A glutamate sits on a helix of this target, a bacterial RelE/ParE family toxin from a type II toxin-antitoxin system, at a site that mixes charged and nonpolar side chains. The binder designed against it is a nanobody (VHH). Every structure and outcome here is a prediction, and none rests on a measurement.

Target sequence: MALQARVAARAANQVRKASEWWSVNRPSAANAIATDFGEAVSLLVEQPGIGAKYEGSRTVGVRRLFLSRVGYFIYYKAEDGFLHVLAFWHASRDHQPPL

Starting nanobody: EVQLVESGGGLVQPGGSLRLSCAASGRTSIIRNSAWYRQAPGKGRELVAGITSGNTTAYADSVKGRFTISRDNAKNTLYLQMNSLRPEDTAVYYCVAFEKRSFLPNVTVVKPIDYWGQGTLVTVSS

Predicted starting complex, target first:
């Protein structure tokens, strides 16, 4: 059974900002952020175990999935029938998201 | 009209390998956002491996390290390389494809799978 996705406000804002940057700076693939995020979440709600366990957070049960085209991680947690998207974070940043 | 046709299933001994293929027709690029599901006898269908338009690959925990999903966009074909097969991998394997997906902030992301193949049987038995 598929989980119901819930995107935290900060994660949604991070996706929006990344998408805006991408549309300006990578115009030949302007929709890549929204497309890759949406497709990845569609897989995660079917099988949340496909991301790697992430142990750098005070929050227990966090996993992350790397989106190779755009270079971002989706940070998420599956709990009580929901997929909680916690952060959308570029892999090259020198600190991890505050979870 | 989109069609997905799986092939490559069969009987194999434990520890063996199989390579499944899924030939897509009807629309170019339909295989770009696609997956393999399987259904074992008496069980529900489960996602085995997925690949996104942006080449993100993902695997169920039960197959990580043993199975590899790939595609050939020029041939409009999806593959599943299955190594170190176990009896619990016995199932009908389905190729599935999704129409283009985008993030929508206020929408439940549970979307129906848009296209299913007929399935190919894999039996892992001594």
């Amino acid at each position: 059974m598929a989980l119901q996705a819930r995107v935290a406000a900060r994660a949604a804002n991070q996706v929006r900002k990344a998408s805006e940057w991408w549309s300006v700076n990578r115009p030949s693939a302007a929709n890549a952020i929204a497309t890759d995020f949406g497709e990845a979440v569609s897989l995660l709600v079917e099988q949340p175990g496909i991301g790697a366990k992430y142990e750098g957070s005070r929050t227990v049960g966090v996993r992350r999935l790397f989106l190779s085209r755009v270079g971002y991680f989706i940070y998420y947690k599956a709990e009580d029938g929901f997929l909680h998207v916690l952060a959308f974070w570029h892999a090259s940043r020198d600190h991890q998201p505050p979870l | 009209e989109v069609q997905l046709v799986e092939s490559g299933g069969g009987l194999v001994q434990p520890g063996g390998s199989l390579r499944l293929s899924c030939a897509a027709s009807g629309r170019t690029s339909i295989i770009r956002n696609s997956a393999w599901y399987r259904q074992a006898p008496g069980k529900g269908r489960e996602l085995v491996a997925g690949i996104t338009s942006g080449n993100t690959t993902a695997y169920a925990d039960s197959v990580k390290g043993r199975f590899t999903i790939s595609r050939d966009n020029a041939k409009n074909t999806l593959y599943l390389q299955m190594n170190s097969l176990r009896p619990e991998d016995t199932a009908v394997y389905y190729c599935v494809a999704f129409e283009k997906r985008s993030f929508l902030p206020n929408v439940t992301v549970v979307k129906p799978i848009d296209y299913w193949g007929q399935g190919t049987l894999v039996t892992v038995s001594s």

Residues are numbered sequentially along each chain, not by an antibody scheme. Every substitution is in the binder, and each variant is compared with the parent sequence, meaning the best design so far.

## Position 50

What happens when Gly50 in CDR2 is changed to Glu?

Result: The variant ranks lower, and Gly50 stays. The substitution adds bulk and charge where there was no side chain, but neither the start nor the variant is placed reliably on the target, so contacts cannot explain the drop.

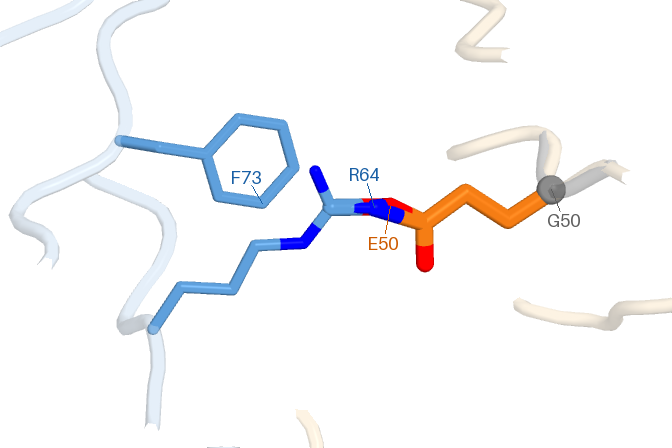
Gly50 to Glu, with the old binder laid onto the new pose, the old residue in gray, the new one in orange and target Arg64 and Phe73 in blue. Here and below, any dashes link polar atoms that lie close in one sampled model; the text counts only contacts that most of the models share.

## Positions 33 and 54

How does Asn33 to His in CDR1 fare together with Gly54 to Gln in CDR2?

Result: The pair ranks lower and is dropped. Both new side chains are larger and can form hydrogen bonds, yet the binding position remains uncertain, and their effects cannot be separated.

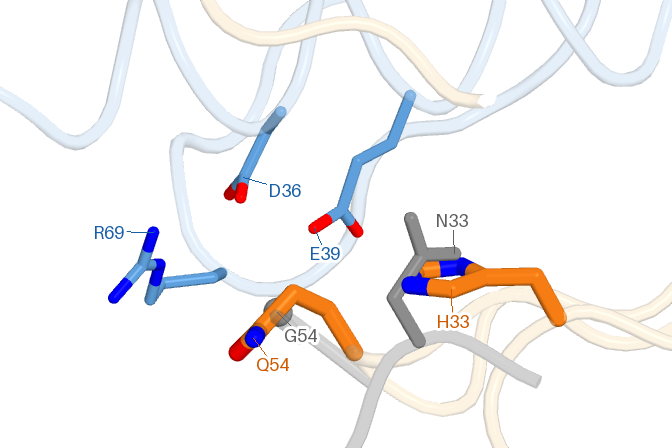
Asn33 to His and Gly54 to Gln, with target Asp36, Glu39 and Arg69.

## Positions 52 and 54

What about Thr52 to His with Gly54 to His?

Result: This ranks lower than the parent sequence, which is kept. Two imidazole rings add considerable bulk to a short stretch of CDR2, but there is no dependable model of the complex to show what they do.

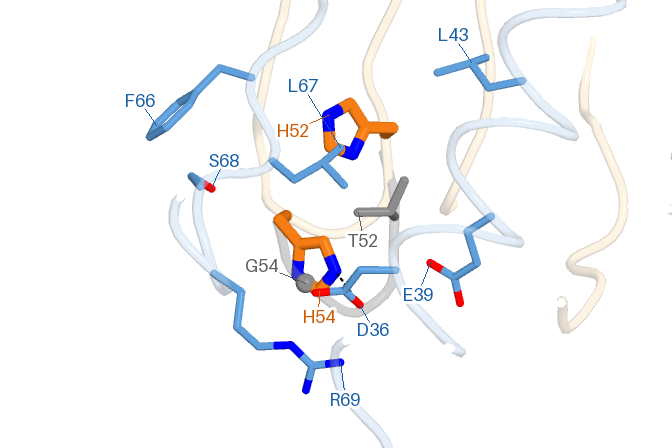
Thr52 to His and Gly54 to His, with target residues including Asp36, Glu39, Leu43 and Arg69.

## Positions 54 and 59

How do two aromatic substitutions in CDR2, Gly54 to Tyr and Tyr59 to Phe, compare?

Result: Together they rank lower, and neither is retained. One adds a ring and the other removes a hydroxyl, but with the docking unresolved, the cause is unknown.

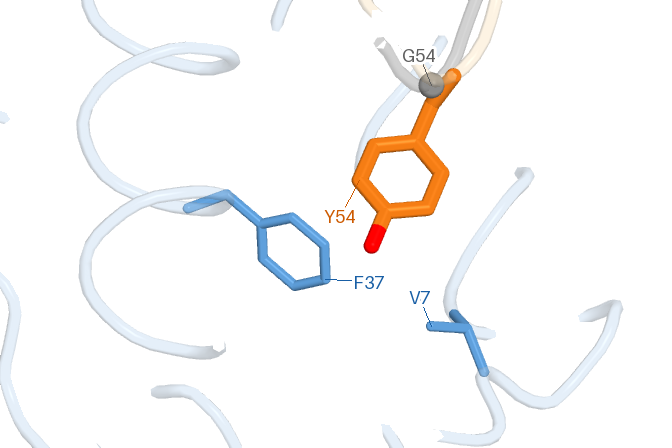
Gly54 to Tyr, with the old binder laid onto the new pose and target Val7 and Phe37 drawn.

## Positions 54 and 55

What follows from Gly54 to Arg combined with Asn55 to Leu?

Result: The combination ranks lower, leaving the start as the parent sequence. A positive charge and a nonpolar side chain in CDR2 bring no well-defined binding mode, so there are no contacts to interpret.

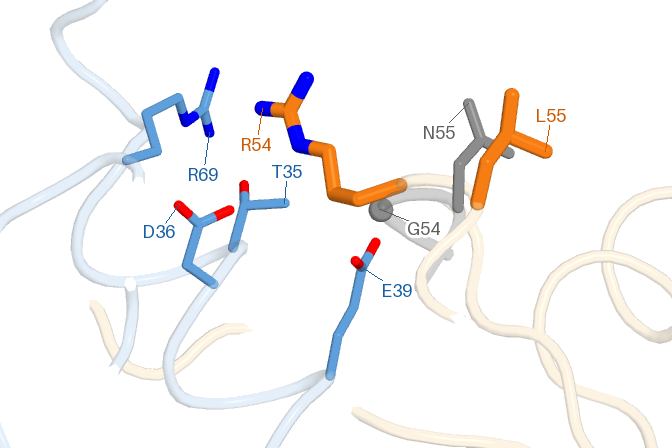
Gly54 to Arg and Asn55 to Leu, with the old binder laid onto the new pose and target Thr35, Asp36, Glu39 and Arg69 drawn.

## Position 109

What does Val109 to Tyr do in CDR3?

Result: It ranks higher and becomes the parent sequence. The nanobody now takes a defined position, with Tyr109 lying against target Ala5 on a strand and Val41, Ser42 and Val45 on a helix. These small, mostly nonpolar side chains offer a surface that a broad aromatic ring probably covers better than a short valine can.

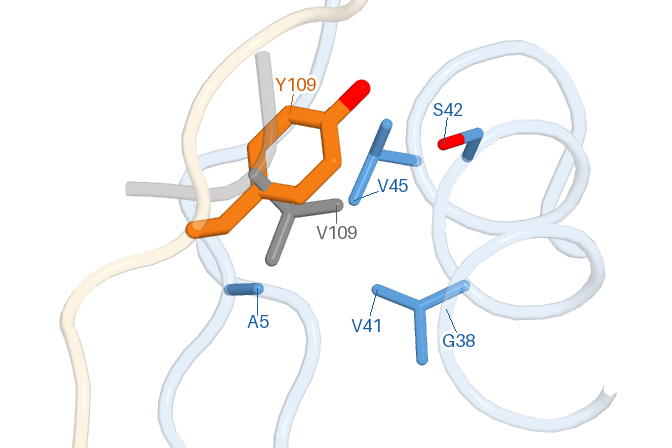
Val109 to Tyr, with target Ala5, Gly38, Val41, Ser42 and Val45.

## Position 107

How does the design respond to Val107 to Trp, also in CDR3?

Result: The variant ranks far higher, and Trp107 is carried forward. Val107 has no consistent contact with the target, whereas the tryptophan nestles against target Val7, Ala12, Val15 and Phe37. Its large indole ring likely buries a hydrophobic patch that valine cannot reach. Nearby, binder Phe103 gains contact with target Val41, while binder Pro105 loses contact with target Val15.

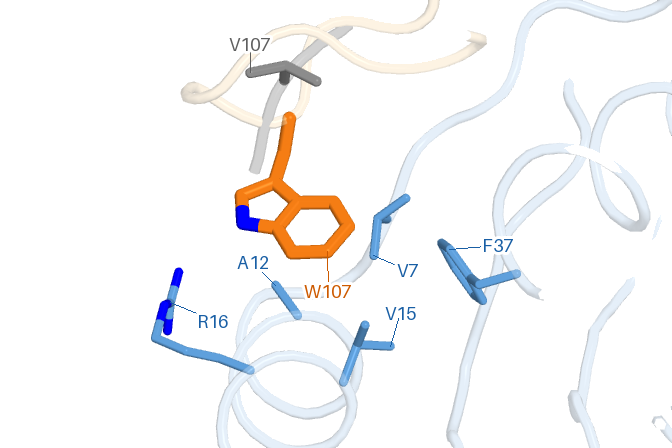
Val107 to Trp, with target Val7, Ala12, Val15, Arg16 and Phe37.

## Positions 52 and 109

What is the effect of Thr52 to Leu alongside Tyr109 to Asp?

Result: The design ranks far lower, and both substitutions are discarded. In the parent sequence, Thr52 rests against target Glu39, and Tyr109 covers target Ala5, Val41 and Val45. The variant can no longer be placed with confidence. A short, charged aspartate plausibly suits that nonpolar surface poorly, but Leu52 may share the blame.

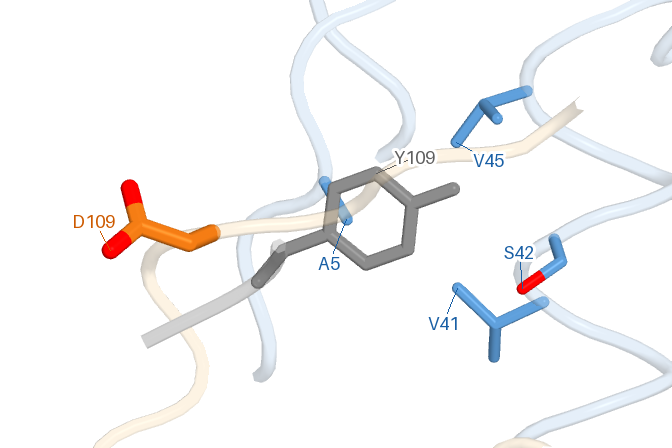
Tyr109 to Asp, with target Ala5, Val41, Ser42 and Val45.

## Positions 33 and 111

Where does Asn33 to Ile in CDR1, paired with Lys111 to Arg in CDR3, leave the design?

Result: It ranks higher, and both substitutions enter the parent sequence. Ile33 keeps the contact that asparagine makes with target Glu39 and adds target Leu43, a natural partner for a nonpolar side chain. Lys111 only grazes target Ala2 and Glu46, while Arg111 forms a salt bridge with Glu46. Either substitution could account for the gain, which comes despite binder Lys64 now lying near the similarly charged target Arg63.

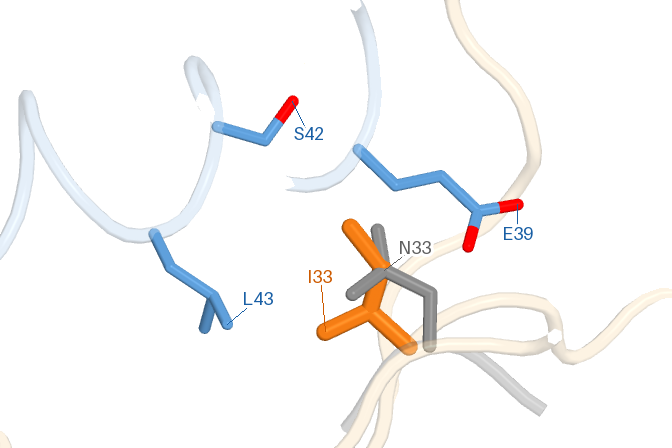
Asn33 to Ile, with target Glu39, Ser42 and Leu43.

## Position 52

What if Thr52 is changed to Ile on its own?

Result: The variant ranks far lower, so Thr52 remains. Isoleucine touches target Ala40 and Leu43 as well as Glu39, but the nanobody shifts. Binder Ser53 and Thr56 gain hydrogen bonds to target Arg69 and Ser68 respectively, and binder Phe98 meets target Ser42. In exchange, binder Ile33 loses target Glu39 and Leu43, and binder Tyr37 loses its hydrogen bond to target Glu46. The larger side chain appears to displace contacts that matter more than those it creates.

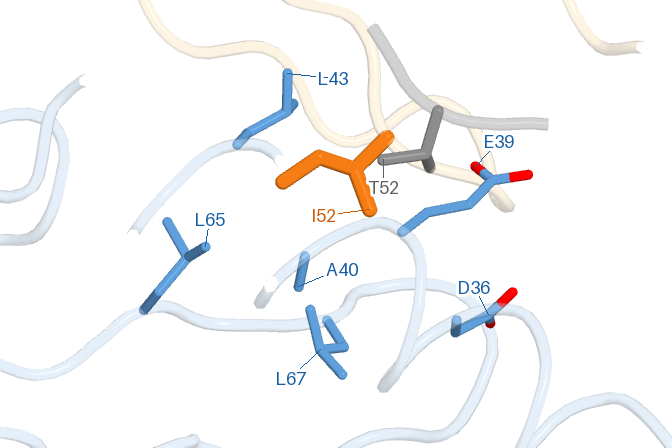
Thr52 to Ile, with target Asp36, Glu39, Ala40, Leu43, Leu65 and Leu67.

## Positions 52 and 104

How does Thr52 to Ile behave when joined by Leu104 to Asp in CDR3?

Result: This pair ranks far lower than the parent sequence and is set aside. Neither residue at 104 holds a stable contact with the target. Ile52 again reaches target Ala40 and Leu43, the binder moves, and its Ile33 parts from target Glu39 and Leu43. Binder Ser53 gains a hydrogen bond to target Asp36, but binder Leu47 loses its backbone hydrogen bond to target Gln47. The resemblance to the previous variant points to Ile52 as the main cause.

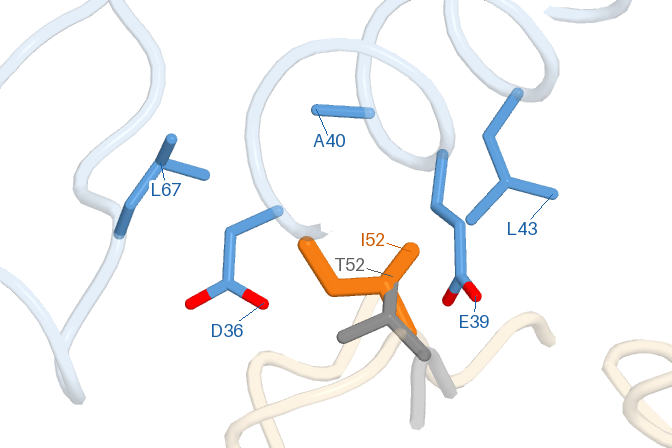
Thr52 to Ile, with target Asp36, Glu39, Ala40, Leu43 and Leu67.

## Position 54

What comes of Gly54 to Glu as a single substitution?

Result: It ranks far lower, and glycine is kept. Gly54 lightly brushes target Asp36, Glu39, Ser68 and Arg69, whereas the variant has no reliable placement. Repulsion from the two acidic residues is possible. However, variants carrying Gln, His, Tyr or Arg here also rank lower, albeit with other substitutions, so limited room or a need for glycine's backbone flexibility may be the broader reason.

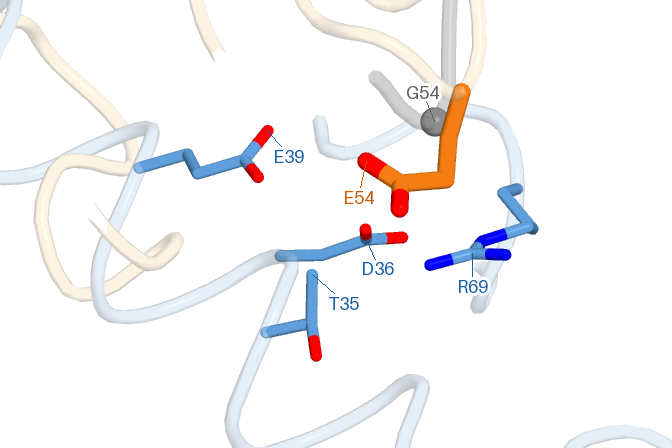
Gly54 to Glu, with the variant laid onto the earlier design's pose and target Thr35, Asp36, Glu39 and Arg69 drawn.

## Position 33

How does Ile33 to Glu compare with the parent sequence?

Result: The variant ranks far lower and is not adopted. Ile33 sits against target Glu39 and Leu43, and with glutamate in its place the model no longer settles on a binding mode. A likely reason is that the substitution gives up nonpolar packing while putting one negative charge beside another.

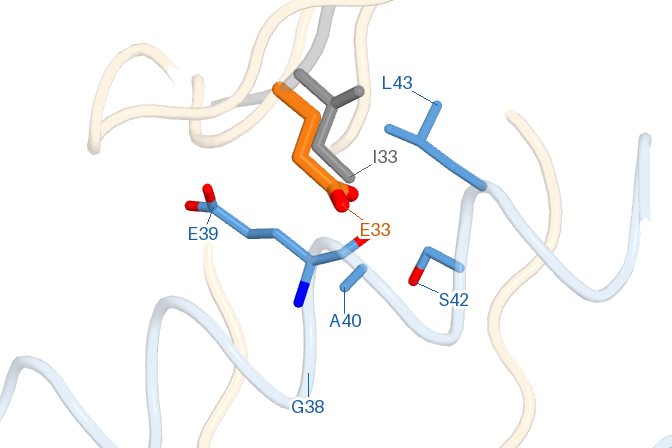
Ile33 to Glu, with target Gly38, Glu39, Ala40, Ser42 and Leu43.

## Position 59

What does Tyr59 to Trp bring to CDR2?

Result: The design ranks lower, so Tyr59 stays. Either ring only skims target Gly49 and Ile50, and the larger one gains no real packing. Binder Lys64 is no longer close to target Arg63, which should ease repulsion, so the contacts do not explain this outcome.

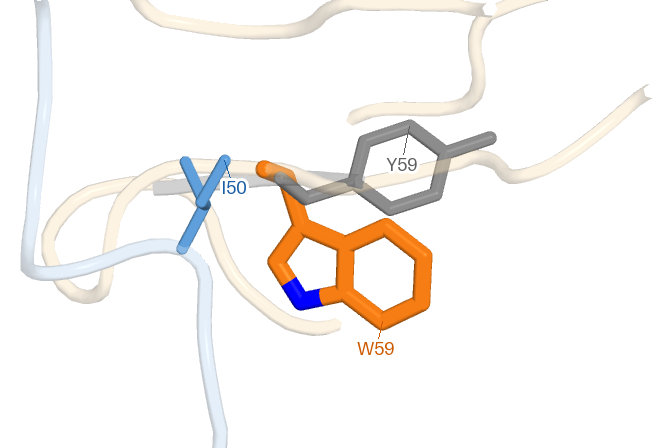
Tyr59 to Trp, with target Ile50.

## Threonine at position 53

What happens with Ser53 to Thr in CDR2?

Result: Threonine ranks lower, and serine is retained. Both residues hydrogen bond to target Glu39 through backbone and side chain. The extra methyl group may crowd the loop, though nothing in the contacts shows this.

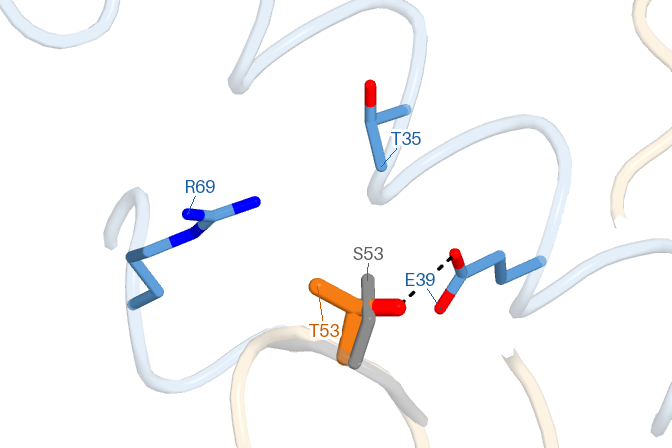
Ser53 to Thr, with target Thr35, Glu39 and Arg69.

## Arginine at position 53

How does Ser53 to Arg fare?

Result: It ranks far lower, and the parent sequence stands. Serine's hydrogen bonds to target Glu39 vanish, leaving arginine with only a glancing contact. Although the charges are opposite, no salt bridge forms. Taken with the threonine variant, this suggests that small size and precise geometry matter more here than charge.

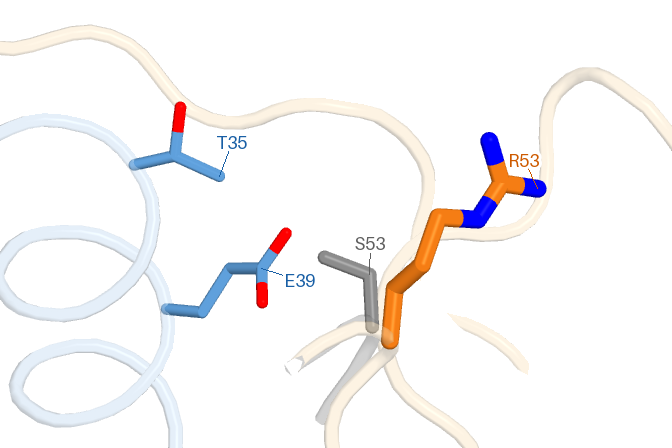
Ser53 to Arg, with target Thr35 and Glu39.

## The resulting design

Which design ranks highest overall?

It is the one combining Asn33 to Ile, Val107 to Trp, Val109 to Tyr and Lys111 to Arg. It ranks far higher than the start, and its interface is predicted with confidence.

Final sequence: EVQLVESGGGLVQPGGSLRLSCAASGRTSIIRISAWYRQAPGKGRELVAGITSGNTTAYADSVKGRFTISRDNAKNTLYLQMNSLRPEDTAVYYCVAFEKRSFLPNWTYVRPIDYWGQGTLVTVSS

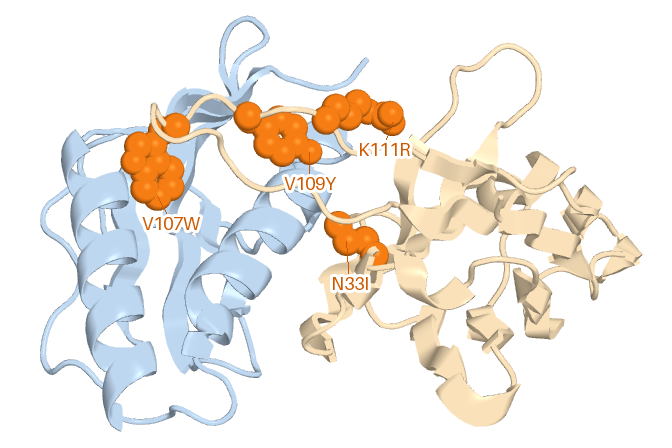
The whole final complex, with the target in pale blue, the binder in pale orange and the side chains that differ from the start as orange spheres.

## What the predictions favor

What does this target want from a binder?

The predictions favor large aromatic side chains in CDR3 over the target's nonpolar surface. Binder Trp107 covers target Val7, Ala12, Val15 and Phe37, with binder Phe103 alongside. Binder Tyr109 covers target Ala5, Val41 and Val45 and hydrogen bonds to target Ser42. The substitutions at 107 and 109 each raise the ranking on their own.

Around target Glu39, the models prefer a compact CDR2 of Thr52, Ser53 and Gly54, with serine supplying hydrogen bonds. From CDR1, Arg32 forms a salt bridge with that glutamate, and nonpolar Ile33 spans it and target Leu43. Target Glu46 takes a salt bridge from binder Arg111 and a hydrogen bond from framework Tyr37, though the gains from Ile33 and Arg111 are seen only together. The framework also contributes Leu47 against target Glu46 and Gln47, and Asp61 in a salt bridge with target Arg63.

The predictions argue against extra bulk at binder positions 52 to 54, tryptophan at 59, and acidic residues at 33, 54 and probably 109. They also disfavor a side chain that gains contacts of its own while shifting the rest of the interface.